# Shaping a minibinder against the copper chaperone PCu(A)C

Our target is PCu(A)C, a bacterial copper chaperone. The site we are looking at is a patch of strands bearing methionines, histidines and tyrosines, bordered by loops with several charged residues.

Here is the target sequence: MRFLVALWLGTASLLWAQAQPAIELRNGWMYSADSGMVTGAFLVIQNRTNQPDTIVAVQSDCAEHTEIHTTVRNSDGTMGMRPLRELVVPAQKTIVLKPRSLHVMLYHLRRALGAGDRCRLVLKSKRYGDLPIELDVRR

And here is our starting binder, 76 residues long: SKREEMRRLLRAVARGDPRDFRRLRRWIRRHLRRGPSRAETVLDSFEKVVKNNGNPDQVDLIFAELGEVLQRFLQQ

Computed backbone of the complex, before any changes:
Amino acid sequence: MRFLVALWLGTASLLWAQAQPAIELRNGWMYSADSGMVTGAFLVIQNRTNQPDTIVAVQSDCAEHTEIHTTVRNSDGTMGMRPLRELVVPAQKTIVLKPRSLHVMLYHLRRALGAGDRCRLVLKSKRYGDLPIELDVRR
Amino acid sequence: SKREEMRRLLRAVARGDPRDFRRLRRWIRRHLRRGPSRAETVLDSFEKVVKNNGNPDQVDLIFAELGEVLQRFLQQ
């Protein structure tokens, strides 16, 4: 019966759409580094809701400490950076963490991480709690 | 001043000379009273990335973090 097939496909599509997260994390990656070292991590954060959200902390099972940083221009024109206590993700907006811009710093890696390895990062959302993403380690 | 000396040493390590890394490490230990710190870890990370011919963006990231950490602890 053609109606039964169409109904089943329609319901499957609705279930898939309802599974979309309020805050979507994509494209997580980081630079490689040895045990005990410091490195940078990057991702995309999309707020699909009509309300702003705030990332109040970041954590990783691969590092003893993590921070969110932004880049600044020093008075001599060189690149500097500054820690952020929190990161606002406006309603219906996407925030991109990328090299030479907004990023996560990982301090004191608990193990060496090389190309092909993975590291888990957790963003602490004020509205939605823990938001996990896997970071692909790049050279 | 300590800040001027720090900036001089920080610029010097950007060249990658092992002697400049030793000078900055000694300066950190002398002037940062909270013991071995994030500053030493960041310096070690920078030295390693430079020696391994790391990606220029990664080198710049770790160097900028070194500057931030040193500046933050000088204010304490």

The binder meets the site with its third and fourth helices, and every replacement is made in the binder. All the structures and outcomes we discuss come from computation, not from laboratory measurement.

## Trial 1

We begin with glutamate in place of Arg38, tyrosine in place of both Asp57 and Gln58, and valine in place of Arg72. Predicted binding is far weaker.

In the starting design, binder Arg38 forms a salt bridge with target Glu67, and binder Asp57 with target Arg100. Removing those charge pairs may be costly, but the variant cannot be placed reliably, so we have no new contacts to inspect. We keep the starting design.

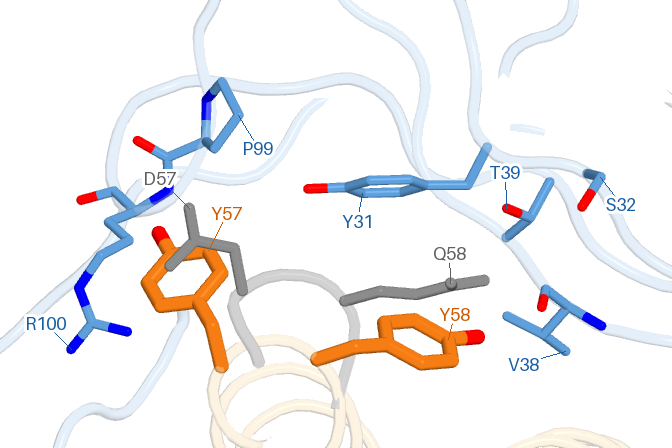
Tyrosine in place of Asp57 and Gln58, laid onto the earlier pose near target Tyr31 and Arg100, with old side chains gray, new ones orange and target residues blue. The close-ups each come from a single predicted structure, whose polar contacts are dashed; the description keeps to bonds found in a majority of the models.

## Trial 2

Now take glutamate in place of Thr41, in helix 3. Predicted affinity is about the same.

Threonine rests against the target's Met37 and His108. Glutamate hydrogen-bonds to that histidine and trades the methionine for target Val38, while some helix 4 packing disappears. Gains and losses may cancel, and threonine stays.

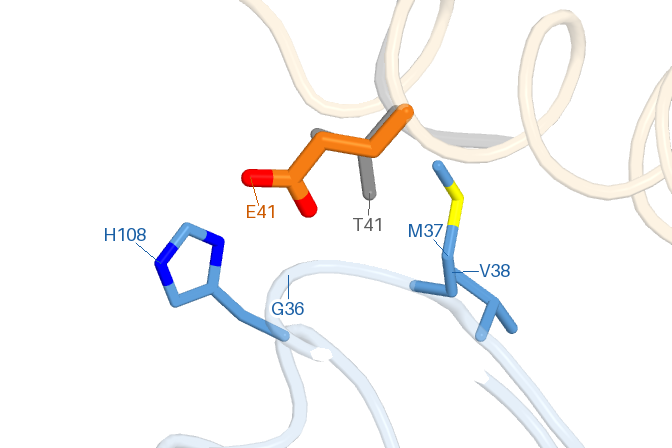
Glutamate in place of Thr41, beside target Met37, Val38 and His108.

## Trial 3

Next come glutamate in place of Asp44, asparagine in place of Ser45, arginine in place of Gln58 and lysine in place of Ile62. This is expected to be a much weaker binder.

The original residues meet the target's Ser32, Met37 and Val38; the variant has no trustworthy pose. Putting a charge where isoleucine lay against valine is one plausible problem, though we cannot separate it from the others.

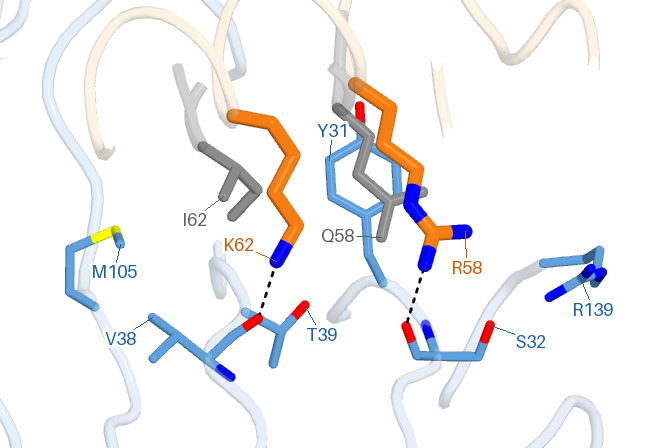
Arginine in place of Gln58 and lysine in place of Ile62, with target Tyr31, Ser32 and Val38.

## Trial 4

In helix 4, we put lysine in place of Pro56, leucine in place of Ile62 and histidine in place of Phe63. The modelled interface improves, making this the best design so far.

Leucine keeps isoleucine's contact with target Val38, lysine only grazes target Arg100, and position 63 still has no steady partner. Binder Gln58 even loses its hydrogen bond to the backbone of target Ser32. The contacts do not explain the gain, but all three replacements carry forward.

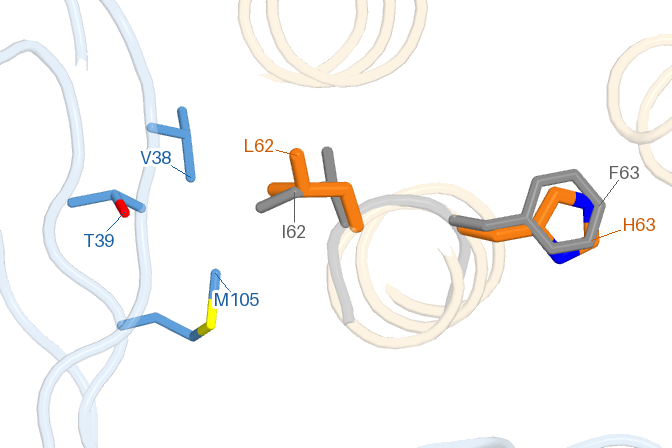
Leucine in place of Ile62 and histidine in place of Phe63, with target Val38, Thr39 and Met105.

## Trial 5

What about phenylalanine in place of Leu10, in helix 1? Predicted binding is essentially unchanged. Neither side chain makes lasting contact with the target, which probably accounts for that, and we keep leucine.

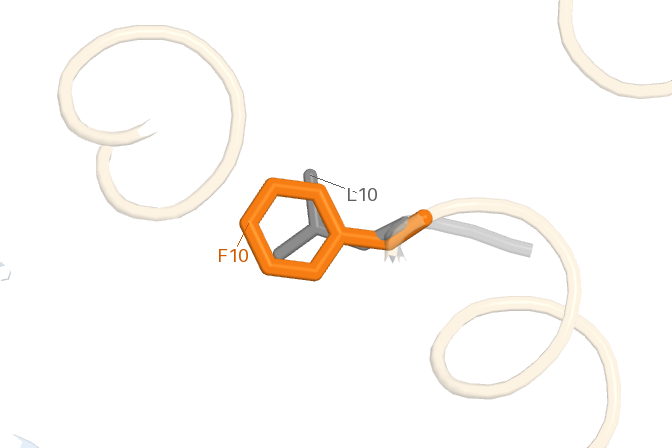
Phenylalanine in place of Leu10, with no target residue close enough to draw.

## Trial 6

Here we have valine in place of Glu65, phenylalanine in place of Glu68 and valine in place of Arg72. Predicted affinity holds level, and none is kept.

Position 65 gives up hydrogen bonds to the target's His69 and Tyr107 but retains its packing. Position 68 shifts from target Met81 to His69, and position 72 loses a salt bridge with target Glu67. Either those polar contacts add little, or the hydrophobic replacements compensate.

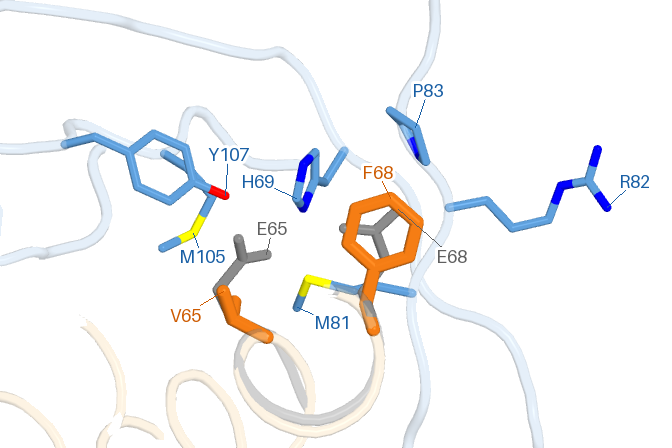
Valine in place of Glu65 and phenylalanine in place of Glu68, with target His69, Met81, Pro83 and Tyr107.

## Trial 7

With alanine in place of Glu65, predicted binding is stronger. This becomes the best design so far.

Glutamate hydrogen-bonds to the target's His69 and Tyr107, but also lies against its Met81 and Met105. Alanine touches only Met81, while binder Glu68 gains contact with target His69. We might infer that burying a charge among methionines costs more than the hydrogen bonds repay.

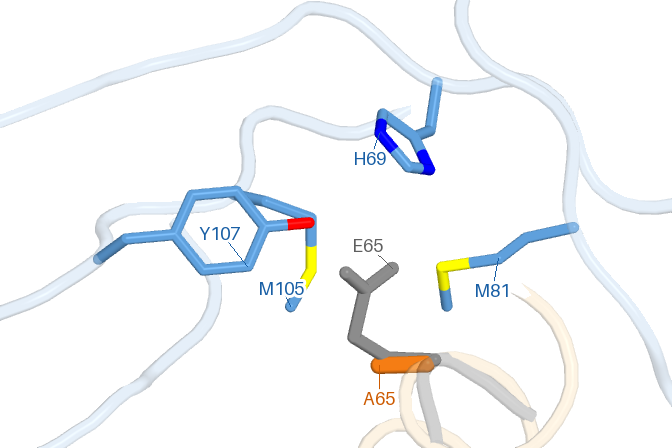
Alanine in place of Glu65, facing target His69, Met81, Met105 and Tyr107.

## Trial 8

We try methionine in place of Ser37, phenylalanine in place of Leu62 and serine in place of Glu68. The modelled interface deteriorates.

Position 37 remains peripheral, and phenylalanine reaches target Thr39 as well as Val38. Serine, however, surrenders nearly all of glutamate's contact with the target's His69, Met81 and Pro83, and binder Arg38 leaves target Tyr107. Lost packing is a reasonable suspect.

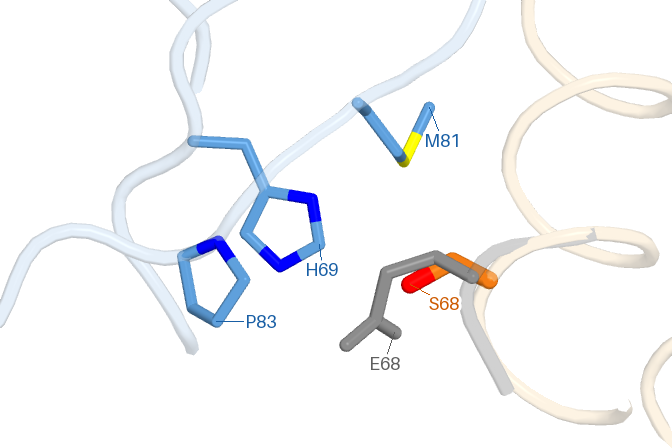
Serine in place of Glu68, near target His69, Met81 and Pro83.

## Trial 9

Glutamate in place of Asp57 leaves predicted affinity about where it was. Both acids lie against the target's Pro99 and Arg100, but the longer one loses the salt bridge to that arginine. This bridge alone seems dispensable, though aspartate stays.

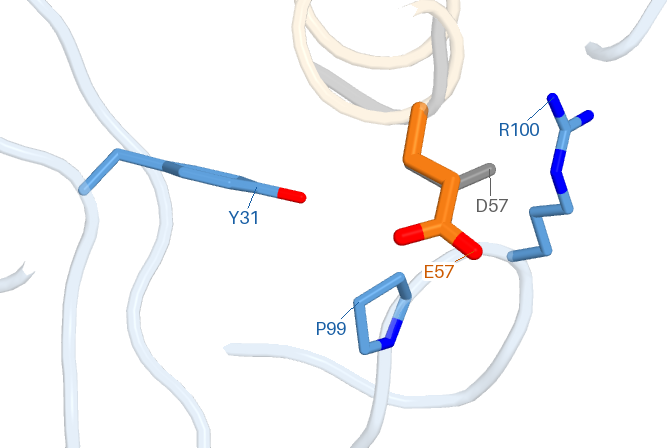
Glutamate in place of Asp57, beside target Pro99 and Arg100.

## Trial 10

Now consider lysine in place of Arg11, with leucine in place of both Asp44 and Ala64. The modelled interface is neither better nor worse.

Position 11 loses a faint contact with target Asp76. Position 44 still meets target Met37, and position 64 still meets target Met79 and Met81, though no longer Gly80. The added hydrophobic bulk finds no new partners, and we leave these replacements behind.

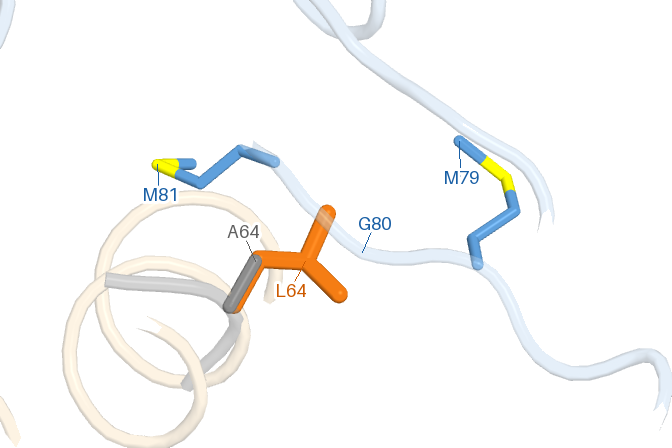
Leucine in place of Ala64, with target Met79, Gly80 and Met81.

## Trial 11

With methionine in place of Arg11, predicted binding holds steady. Arginine only brushes target Asp76, and methionine does likewise while skimming target Thr78. This helix 1 position seems too marginal to matter much, so arginine remains.

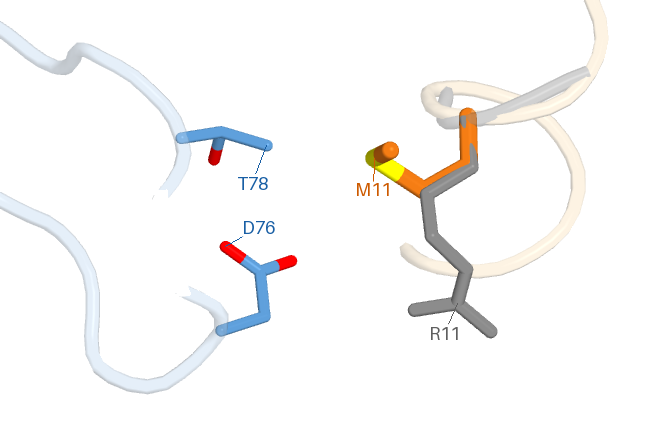
Methionine in place of Arg11, near target Asp76 and Thr78.

## Trial 12

Next is tyrosine in place of Gln58, by itself. Predicted affinity shows no real change.

Tyrosine keeps the contact with target Tyr31 and adds hydrogen bonds to the target's Thr39 and Val38 backbone. Meanwhile, binder Thr41 and Asp44 lose hold of target Met37. A gain on helix 4 may be paid for on helix 3, and we retain glutamine.

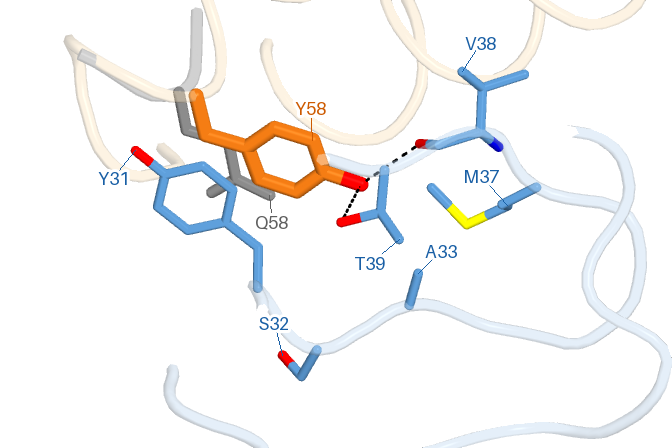
Tyrosine in place of Gln58, among target Tyr31, Met37, Val38 and Thr39.

## Trial 13

Put glutamine in place of Asp60, and we have what is expected to be an equally strong binder. The neutral side chain moves from target Arg100 to Met79, and both binder positions 57 and 60 lose their salt bridges to that arginine. The new packing may compensate, or these bridges may contribute little. Aspartate stays.

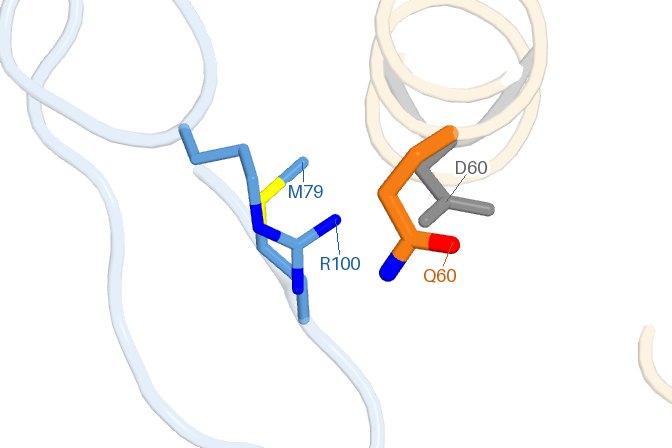
Glutamine in place of Asp60, with target Met79 and Arg100.

## Trial 14

This trial combines leucine in place of Glu40, glutamate in place of Thr41, alanine in place of Gly54 and serine in place of Asn55. Predicted affinity is higher, and all four enter the best design so far.

Position 41 hydrogen-bonds to target His108 before and after, and glutamate alone made no difference earlier. Position 40 in helix 3 and position 54 in the loop have no steady partners, while position 55 only skims target Tyr31. The contacts leave this gain unexplained.

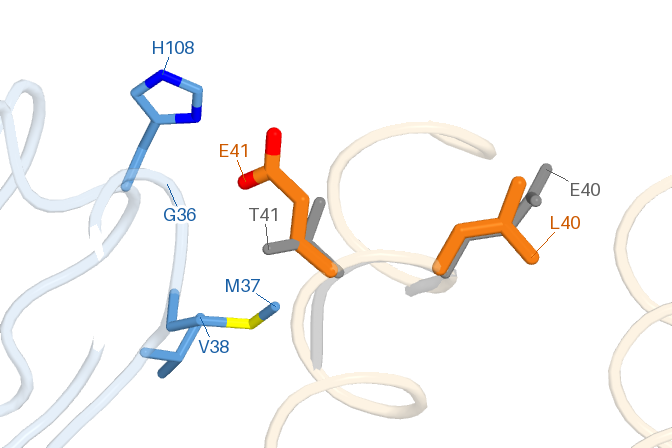
Glutamate in place of Thr41 and leucine in place of Glu40, with target Met37 and His108.

## Trial 15

We turn to isoleucine in place of Val42, tyrosine in place of Asp60 and alanine in place of Leu61. The modelled interface deteriorates sharply.

Binder Leu61 nestles among the target's Tyr31, Met81, His103 and Met105, whereas alanine scarcely reaches Met81. Isoleucine preserves valine's contacts, and tyrosine removes a salt bridge that looked expendable in trial 13. The vacated hydrophobic patch is therefore the likeliest cause, although it is not tested alone.

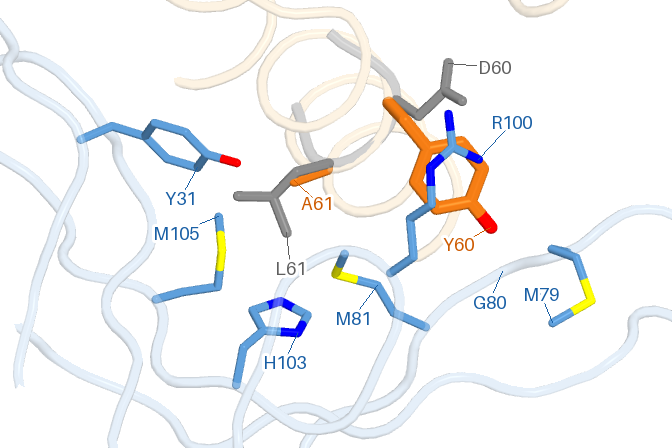
Alanine in place of Leu61 and tyrosine in place of Asp60, with target Tyr31, Met81, Arg100, His103 and Met105.

## Trial 16

Now we put leucine in place of Arg11, tyrosine in place of Asp57, histidine in place of Gln58 and threonine in place of Leu61. Predicted binding is weaker.

Position 11 stays marginal, tyrosine loses the salt bridge to target Arg100, and histidine adds a backbone hydrogen bond with target Tyr31. Threonine, shorter and more polar than leucine, makes only glancing contacts in the patch leucine filled. Suspicion again falls on position 61.

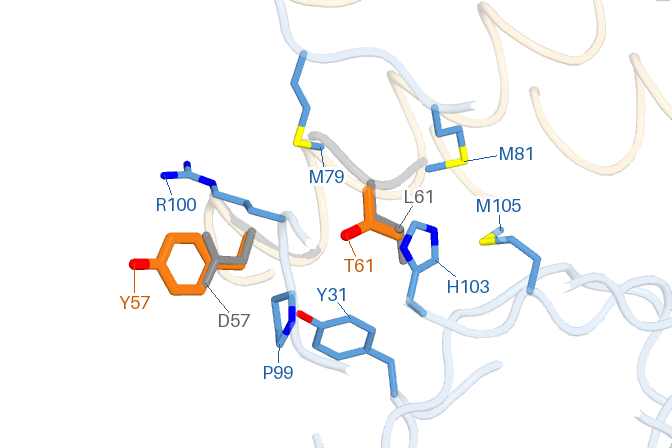
Threonine in place of Leu61 and tyrosine in place of Asp57, with target Tyr31, Met81, Arg100 and Met105.

## Trial 17

Take arginine in place of Lys48, glutamate in place of Lys56, tyrosine in place of Gln58 and valine in place of Glu68. The result is a lower predicted affinity.

The charges look sensible: the salt bridge to target Asp34 survives, and like-charge pairings with target Arg100 and Glu67 disappear. Yet valine loses target His69, and helix 3 sheds packing against target Met37 and Val38, echoing trial 12. Those losses may outweigh the tidier electrostatics.

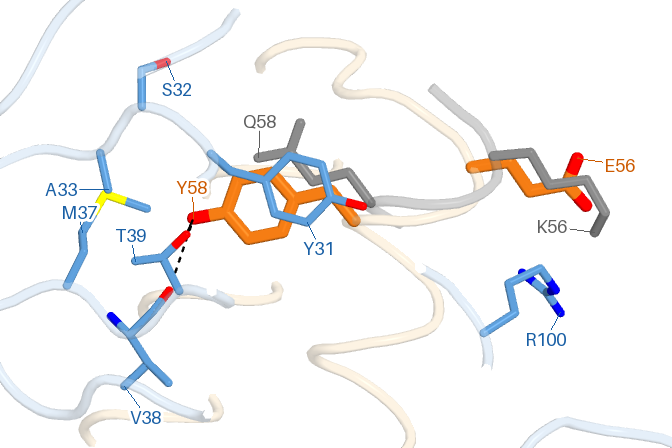
Tyrosine in place of Gln58 and glutamate in place of Lys56, with target Tyr31, Val38, Thr39 and Arg100.

## Trial 18

Here we try glycine in place of Arg11, histidine in place of Glu41, glutamate in place of Ser45 and glutamine in place of Ala65. This is expected to be a far weaker binder.

Glycine loses only a faint contact. Position 41 loses its hydrogen bond to target His108, and position 45 its bond to the backbone of target Val38. Glutamine restores the hydrogen bonds glutamate once made at position 65, but binder Arg38 and Val42 leave target Tyr107. Together, this suggests a poorly seated helix 3.

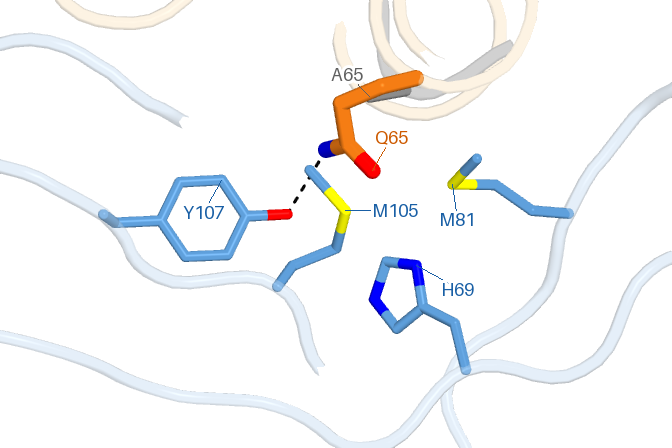
Glutamine in place of Ala65, facing target His69, Met81, Met105 and Tyr107.

## Trial 19

Consider methionine in place of Arg38, with phenylalanine in place of both Ser45 and Gln58. Predicted affinity is much lower.

Positions 38 and 58 keep their partners. At position 45, the ring reaches target Ala33 but cannot make serine's hydrogen bond to the target backbone. Binder Val42 loses target Tyr107, and binder Asp44 loses target Met37. Bulk may be disturbing helix 3, and a new salt bridge from binder Arg11 to target Asp76 does not rescue it.

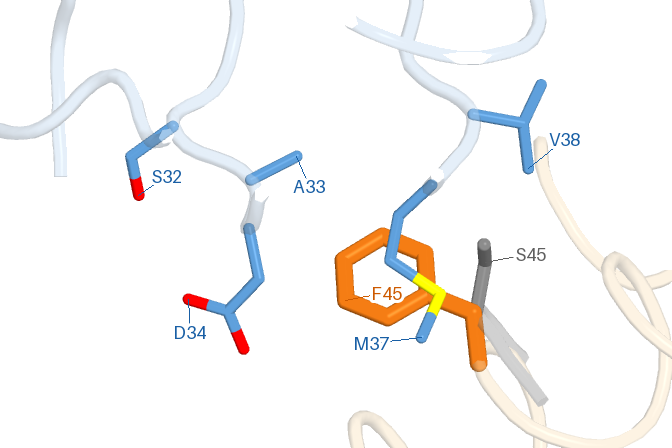
Phenylalanine in place of Ser45, beside target Ala33, Met37 and Val38.

## What this target wants

The best design overall comes from trial 14: SKREEMRRLLRAVARGDPRDFRRLRRWIRRHLRRGPSRALEVLDSFEKVVKNNASKDQVDLLHAALGEVLQRFLQQ

It carries the replacements from trials 4, 7 and 14, with a confidently modelled interface and far stronger predicted binding than the start.

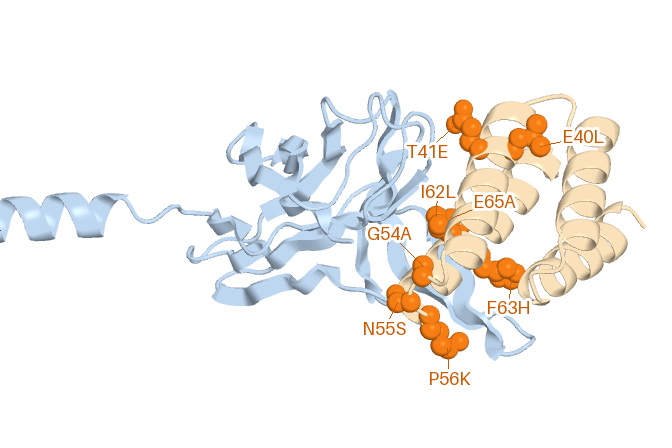
The final complex, with the target pale blue, the binder pale orange and side chains that differ from the start as orange spheres.

On helix 4, the predictions favor leucine at position 61, filling the patch of target Tyr31, Met81, His103 and Met105, and an aliphatic residue at 62 against target Val38. They favor small, nonpolar alanine at 65, the only replacement to help on its own, and apparently enough length at 68 to reach target His69 and Pro83.

On helix 3, they favor serine at 45, bonded to the backbone of target Val38, and a hydrogen-bonding partner for target His108 at 41. Around the edge, binder Lys48 pairs with target Asp34, binder Asp57 and Asp60 with target Arg100, and binder Arg72 with target Glu67, although the bridges to Arg100, at least, appear dispensable.

The designs to avoid, by these predictions, shrink position 61, enlarge 45, or put a charge at 62. Each of those warnings comes from combined replacements, so we should hold it as an inference.